User: The target is an ABM domain-containing protein from an Alphaproteobacteria bacterium: MKGVFAIIVKFTLKPGMADAFRPLILENAAASVRDEPTCRQFQVLNDEQSSEVIFLYEVYDDAAALEAHRETPHFKKFIETANEMIAEREIQRCTLMHS

The starting binder is a nanobody, numbered sequentially like the target: QVQLVETGGGLVQAGGSLRLSCAASGRTFSLYTMAWFRQAPGTEREFVALIDYDGRTDYADSVKGRFVISRDNDKNMAYLQMNSLKSEDTAIYYCGASFYSNLSNGNSEKAYEYWGQGTQVTVSS

Computed backbone of the complex, before any changes:
Amino acid sequence: MKGVFAIIVKFTLKPGMADAFRPLILENAAASVRDEPTCRQFQVLNDEQSSEVIFLYEVYDDAAALEAHRETPHFKKFIETANEMIAEREIQRCTLMHS
Amino acid sequence: QVQLVETGGGLVQAGGSLRLSCAASGRTFSLYTMAWFRQAPGTEREFVALIDYDGRTDYADSVKGRFVISRDNDKNMAYLQMNSLKSEDTAIYYCGASFYSNLSNGNSEKAYEYWGQGTQVTVSS
């Protein structure tokens, strides 16, 4: 079976932005799974040592599905507001080998 | 899906010039920050230059005044003009792309999500 596409994202938020950021990313996560046929999972995690460090684990049918995700109304709504809250972003592209 | 392909590498004598090109496939190229990194044998991949989606640039200290990054959004191209080349510039040069990003960590390879396969630059003295 061909491997499924995943990304791991680490956001480091600007100081004091965690409370404002959280509802935005949670709504984007919920809408992604609900409304995108090719989004399989969208997990949102908060670092146990810092409320301002958020990890995402996103799983898609393939890499094209990530590009489709970035075209959705819910992603555009999220990023237009949330981008200014983000100080740093790290991203790793992965193939899902076992679920 | 974005694919990046570097061209323009080669062998050049010290003091010479090369221009590297990075061709990007995919839509929304104008929304990406583009960067060049390089890696010599036995070293970590090191930041060279970036140009963000708004056209703002930043450079590693070791290349300031010698290298110029640019982009052409109509052609989906990023360029690195390398002048006054030195033997220490010998490396594989990689093009990287990061969506909608002018983050404070733009000089870190971890900020970039797409990479080309690289092009070799060799500077002989």

Model: All structures and binding changes here are computed predictions, not measurements.

User: Does editing binder tyrosine 32 to glutamate weaken predicted binding?

Model: No, predicted binding improves, and this candidate becomes the parent for further edits. Tyr32, in CDR1, only grazes target Glu67 and Arg70, and Glu32 has no stable contact, so the benefit seems indirect. The binder shifts, gaining a salt bridge from its Arg27 to target Glu67 and packing from its Leu31 against target Lys76, while its Lys110 leaves target Glu90 and Ile91.

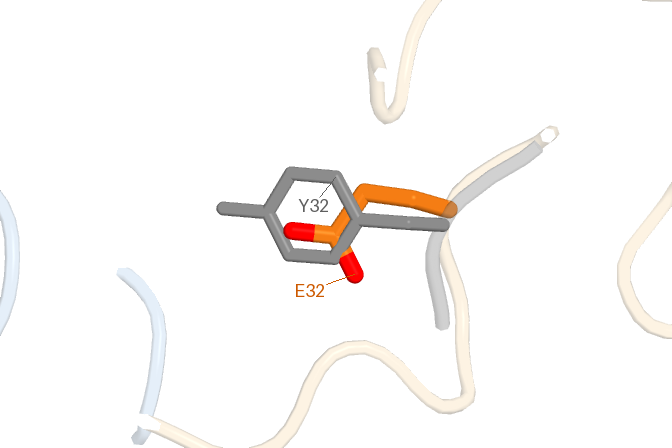
Tyrosine 32 to glutamate, with the old binder overlaid on the new pose; close-ups show old side chains gray, new ones orange and any target residues blue. Only one of the repeated predictions is pictured each time, with dashes for its possible hydrogen bonds; the text counts only contacts that most of the models share.

User: Which way does predicted affinity move with asparagine 105 to tryptophan?

Model: Sharply downward, in the prediction. Asn105, in CDR3, hydrogen-bonds to the target backbone at Ile86 and Ala87. With tryptophan, the binder cannot be placed reliably; the bulky ring probably doesn't fit that polar site.

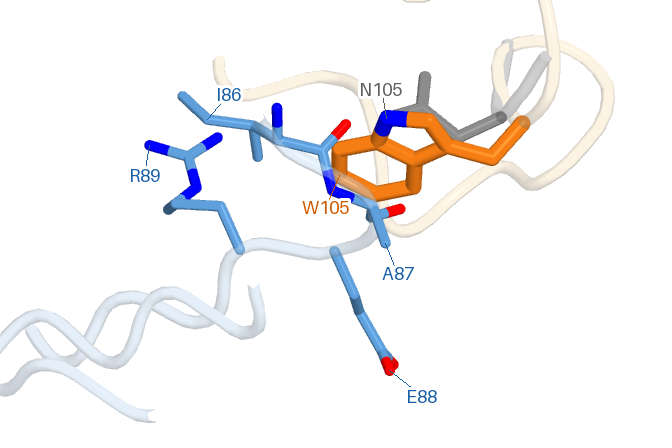
Asparagine 105 to tryptophan, overlaid on the parent's pose beside target Ile86 and Ala87.

User: Consider leucine 31 to isoleucine, serine 101 to arginine and tyrosine 114 to phenylalanine. Do they raise, lower or preserve binding?

Model: They greatly lower predicted binding. In the parent, Leu31 rests against target Lys76 and Glu80, Ser101's backbone bonds to target Asn83, and Tyr114 hydrogen-bonds to target Glu67 and Arg70. The candidate has no dependable pose. Losing the tyrosine hydroxyl in CDR3 may matter, but no edit is isolated.

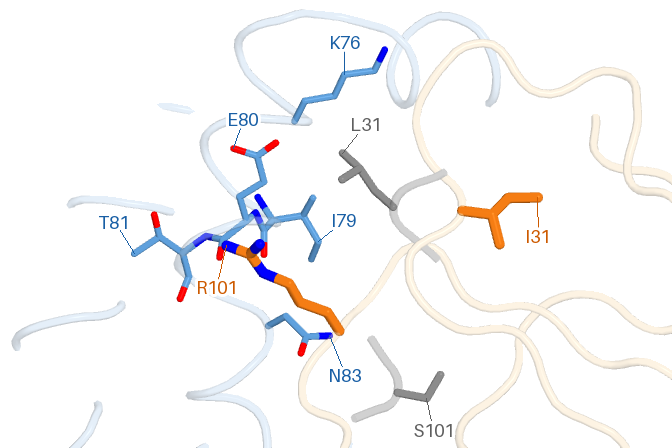
Serine 101 to arginine and leucine 31 to isoleucine, overlaid on the parent's pose near target Lys76, Glu80 and Asn83.

User: If asparagine 102 to valine is the only difference from the parent, does binding stay the same?

Model: No, it is predicted to decrease. Asn102, in CDR3, hydrogen-bonds to the target backbone at Asn83 and Ile86, which valine's side chain cannot do. Val102 finds no lasting contact, and the binder shifts.

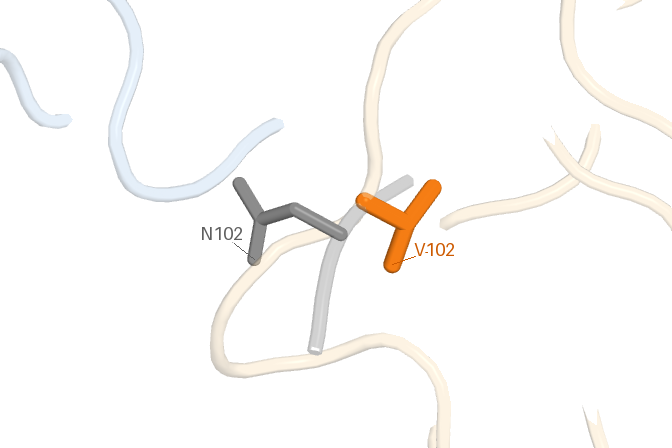
Asparagine 102 to valine, with the old binder overlaid on the new pose.

User: Does binding suffer with glutamate 113 to serine?

Model: Yes, predicted binding suffers badly. Glu113, in CDR3, forms salt bridges with target Arg70 and Arg89. Serine leaves the binder's placement uncertain, plausibly because it is too short and lacks the complementary charge.

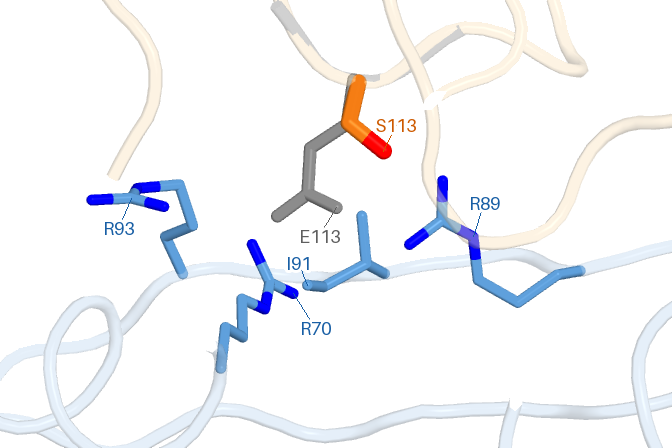
Glutamate 113 to serine, overlaid on the parent's pose beside target Arg70 and Arg89.

User: What is the verdict on leucine 31 to glutamate: a help, a hindrance or neither?

Model: Neither, really: predicted binding is about the same, so the parent stays. This CDR1 residue trades packing against target Lys76 and Glu80 for packing and a hydrogen bond with target Asn83. The binder shifts, and gains and losses elsewhere appear to balance.

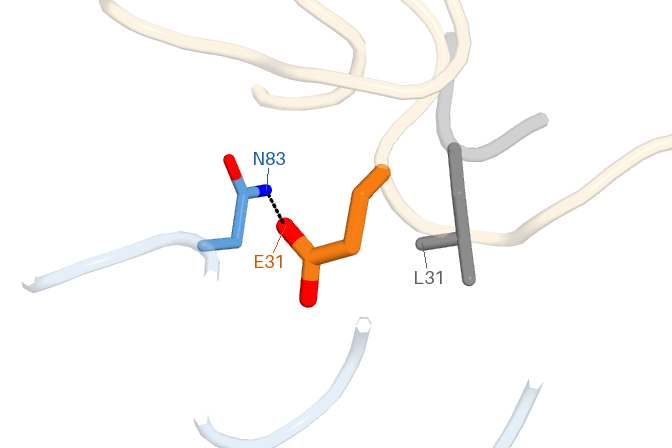
Leucine 31 to glutamate near target Asn83, with the old binder overlaid on the new pose.

User: Do glutamate 32 to tyrosine, serine 98 to glutamate and serine 108 to asparagine make the binder less effective?

Model: Yes, far less effective, as modelled. In CDR3, Glu98 replaces serine's hydrogen bond to target Arg89 with a salt bridge, while binder position 108 stays disengaged. The restored Tyr32 only skims the target, and the pose shifts, moving binder Arg27's salt bridge from target Glu67 to Glu71. Reversing the earlier edit may contribute, and an added charge pair evidently guarantees nothing.

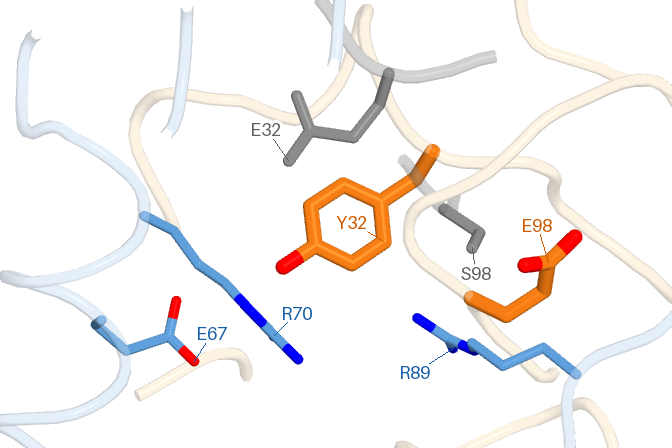
Serine 98 to glutamate and glutamate 32 to tyrosine, with target Glu67, Arg70 and Arg89.

User: Where does affinity go with glutamate 32 to tyrosine, tyrosine 53 to glycine and aspartate 54 to glycine?

Model: Predicted affinity goes down. In CDR2, Tyr53's hydrogen bond to the backbone of target Glu80 disappears, and the pose shifts. Binder positions 32 and 54 have no stable contact before or after. The glycines may loosen the loop, but their effect cannot be separated from the reversion.

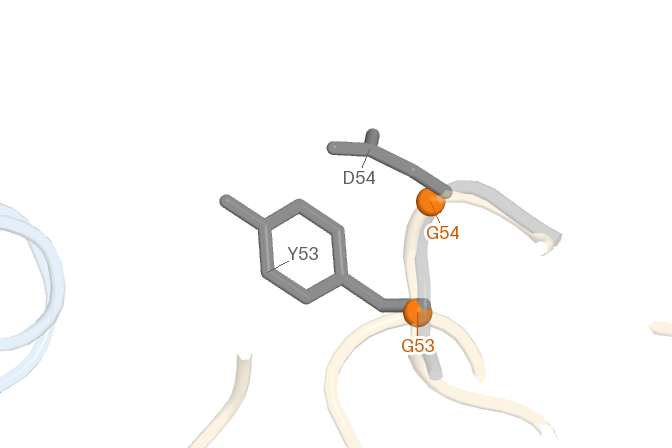
Tyrosine 53 and aspartate 54 to glycine, with the old binder overlaid on the new pose.

User: Consider glutamate 113 to phenylalanine. Does it raise, lower or preserve binding?

Model: It lowers computed binding steeply. Phenylalanine cannot keep the salt bridges to target Arg70 and Arg89, and no trustworthy pose emerges. Since small serine and bulky phenylalanine both fare poorly, the missing charge is the likely cause.

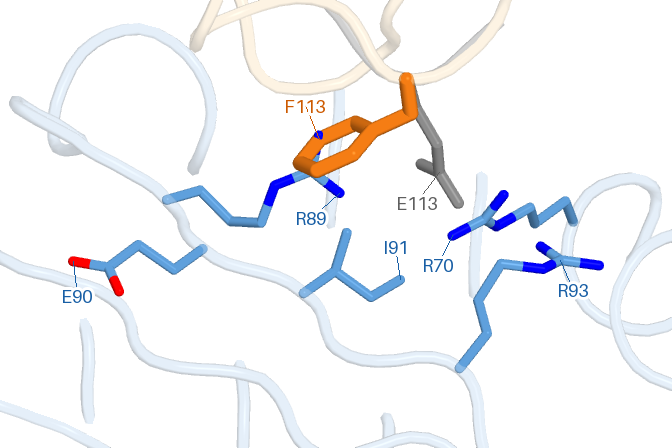
Glutamate 113 to phenylalanine, overlaid on the parent's pose beside target Arg70, Arg89 and Ile91.

User: With arginine 56 to threonine, tyrosine 100 to arginine and serine 104 to threonine, does binding remain the same?

Model: No, it is predicted to fall greatly. The parent's Arg56 pairs with target Glu84, its Ser104 bonds to target Lys14, and its Tyr100, in CDR3, nestles against target Phe11, Ile79, Ile86 and Arg89. The candidate cannot be positioned confidently. A positive charge in that largely hydrophobic patch is a plausible but unproven cause.

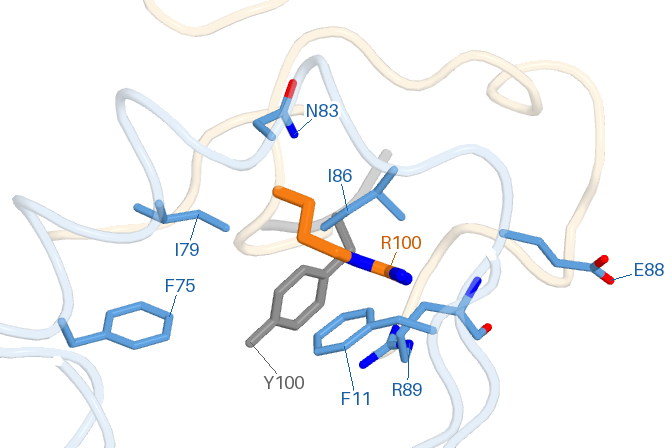
Tyrosine 100 to arginine, overlaid on the parent's pose among target Phe11, Ile79, Ile86 and Arg89.

User: Does binding suffer with arginine 56 to aspartate, phenylalanine 99 to proline and serine 104 to alanine?

Model: No, predicted binding improves, and this candidate becomes the parent. In CDR3, Pro99 keeps phenylalanine's packing against target Phe75 and backbone bond to target Asn83, but loses target Arg70 and Ile79. Asp56, in CDR2, gives up the salt bridge to target Glu84, and Ala104 the bond to target Lys14. Meanwhile, binder Thr28 gains a hydrogen bond to target Glu71, and binder Tyr53 settles against target Glu80. The local losses don't explain the improvement, and no single edit can take the credit.

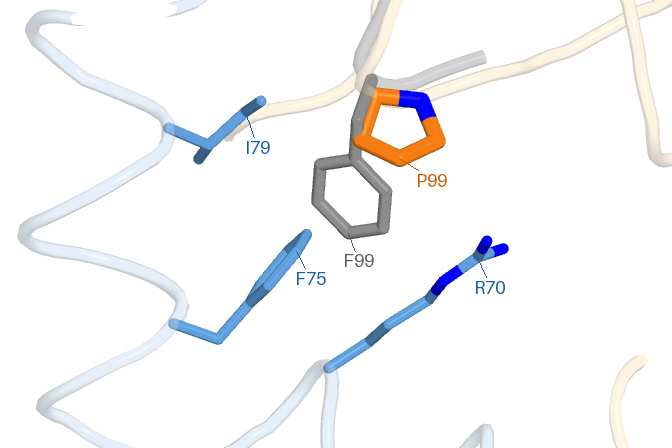
Phenylalanine 99 to proline, with target Arg70, Phe75 and Ile79.

User: Is arginine 27 to leucine a help, a hindrance or neither?

Model: A large hindrance to predicted binding. Arg27, in CDR1, lies against target Glu67 and Arg70 and forms a salt bridge with the former; leucine merely brushes target Glu71. Those contacts apparently outweigh any repulsion between the arginines.

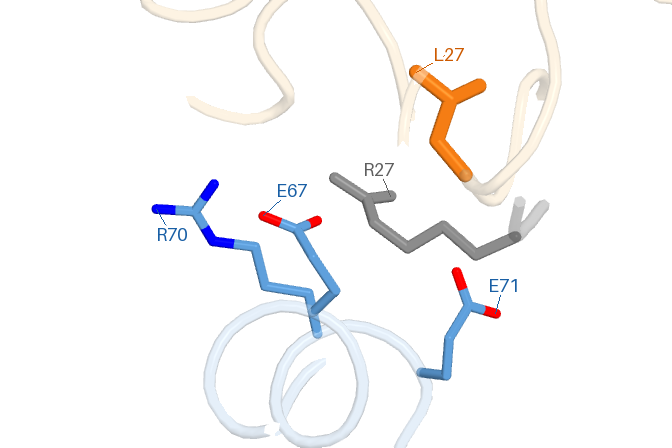
Arginine 27 to leucine, with target Glu67, Arg70 and Glu71.

User: Do tyrosine 53 to tryptophan, asparagine 102 to lysine and tyrosine 114 to phenylalanine render the binder less effective?

Model: Yes, expected binding is much weaker. The pose shifts and each position loses its hydrogen bonding: 53 to the backbone of target Glu80, 102 to that of target Asn83 and Ile86, and 114 to target Glu67 and Arg70. Their individual costs are unresolved.

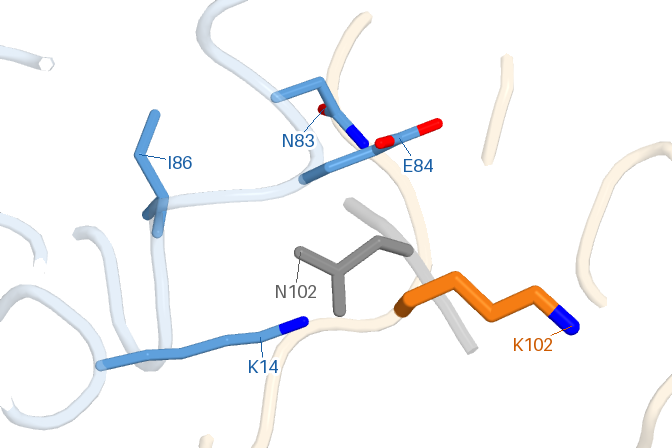
Asparagine 102 to lysine, with target Lys14, Asn83, Glu84 and Ile86.

User: Which way does affinity move with tyrosine 100 to serine, asparagine 102 to glutamate and tyrosine 114 to tryptophan?

Model: Far downward, by the prediction, with no reliable pose. Serine is probably too small for Tyr100's hydrophobic site, glutamate cannot donate Asn102's hydrogen bonds, and tryptophan lacks Tyr114's hydroxyl. Any of these binder edits could contribute.

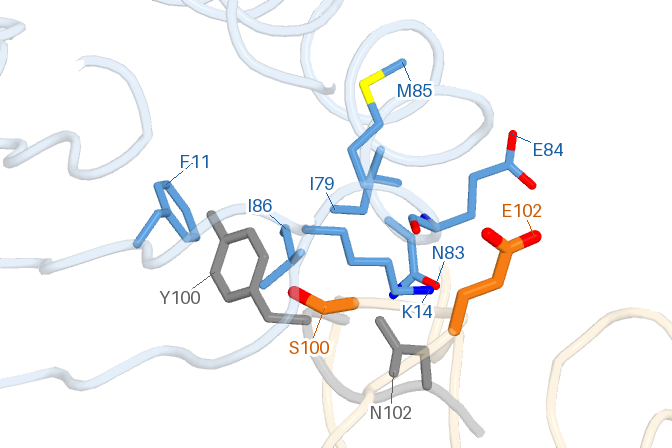
Tyrosine 100 to serine and asparagine 102 to glutamate, overlaid on the parent's pose near target Phe11, Ile79, Asn83 and Ile86.

User: Consider alanine 111 to serine. Does it raise, lower or preserve binding?

Model: It lowers predicted binding greatly. Ala111, in CDR3, bonds through its backbone to target Arg89, which Ser111 hardly reaches, and binder Leu31 loses target Lys76 and Ile79. Serine has the same backbone, so the contacts don't readily explain so large an effect.

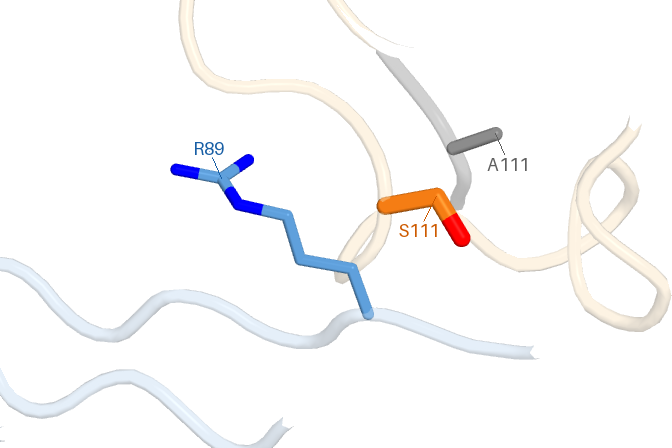
Alanine 111 to serine, with target Arg89.

User: If asparagine 102 to histidine is the only difference from the parent, does binding hold steady?

Model: No, modelled binding decreases. The hydrogen bonds to the target backbone at Asn83 and Ile86 give way to glancing contact with target Ile86 and Ala87, and the binder shifts. Histidine is polar yet falls short like valine, suggesting that asparagine's geometry matters too.

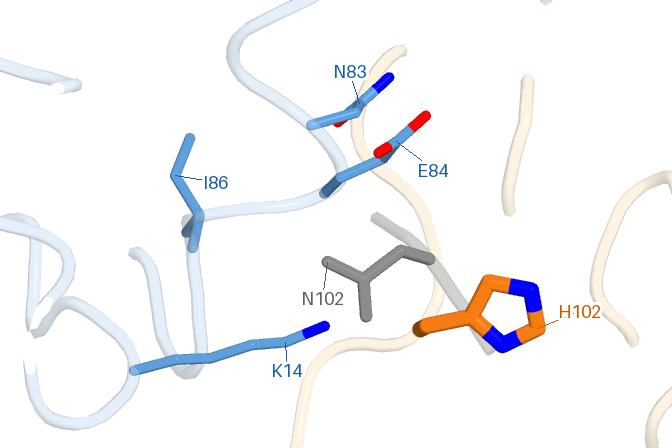
Asparagine 102 to histidine, with target Lys14, Asn83, Glu84 and Ile86.

User: Which design is best overall, and what does this target want?

Model: The best carries tyrosine 32 to glutamate, arginine 56 to aspartate, phenylalanine 99 to proline and serine 104 to alanine: QVQLVETGGGLVQAGGSLRLSCAASGRTFSLETMAWFRQAPGTEREFVALIDYDGDTDYADSVKGRFVISRDNDKNMAYLQMNSLKSEDTAIYYCGASPYSNLANGNSEKAYEYWGQGTQVTVSS

Its predicted binding is far better than the starting design's, with moderate confidence in the interface.

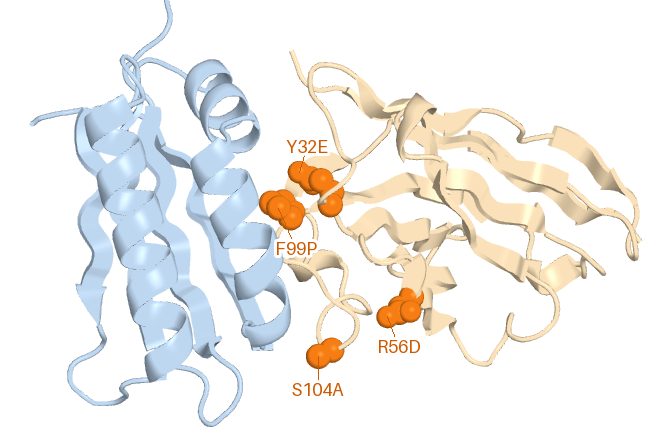
The final complex, with the target pale blue, the binder pale orange and side chains differing from the start as orange spheres.

The predictions favor a negative charge at binder position 113, facing target Arg70 and Arg89, and arginine at 27, facing target Glu67. They favor compact asparagines at binder positions 102 and 105 to hydrogen-bond with the target backbone, alanine at 111, and glutamate over tyrosine at 32. Binder Tyr100 covers the hydrophobic patch of target Phe11, Phe75, Ile79 and Ile86, while binder Tyr53 and Tyr114 add hydrogen bonds, though support for these tyrosines comes only from combined edits. Binder position 31 accepts leucine or glutamate.

The predictions argue against removing the binder's charge at 27 or 113, and against replacing its backbone-binding asparagines with hydrophobic or bulkier side chains.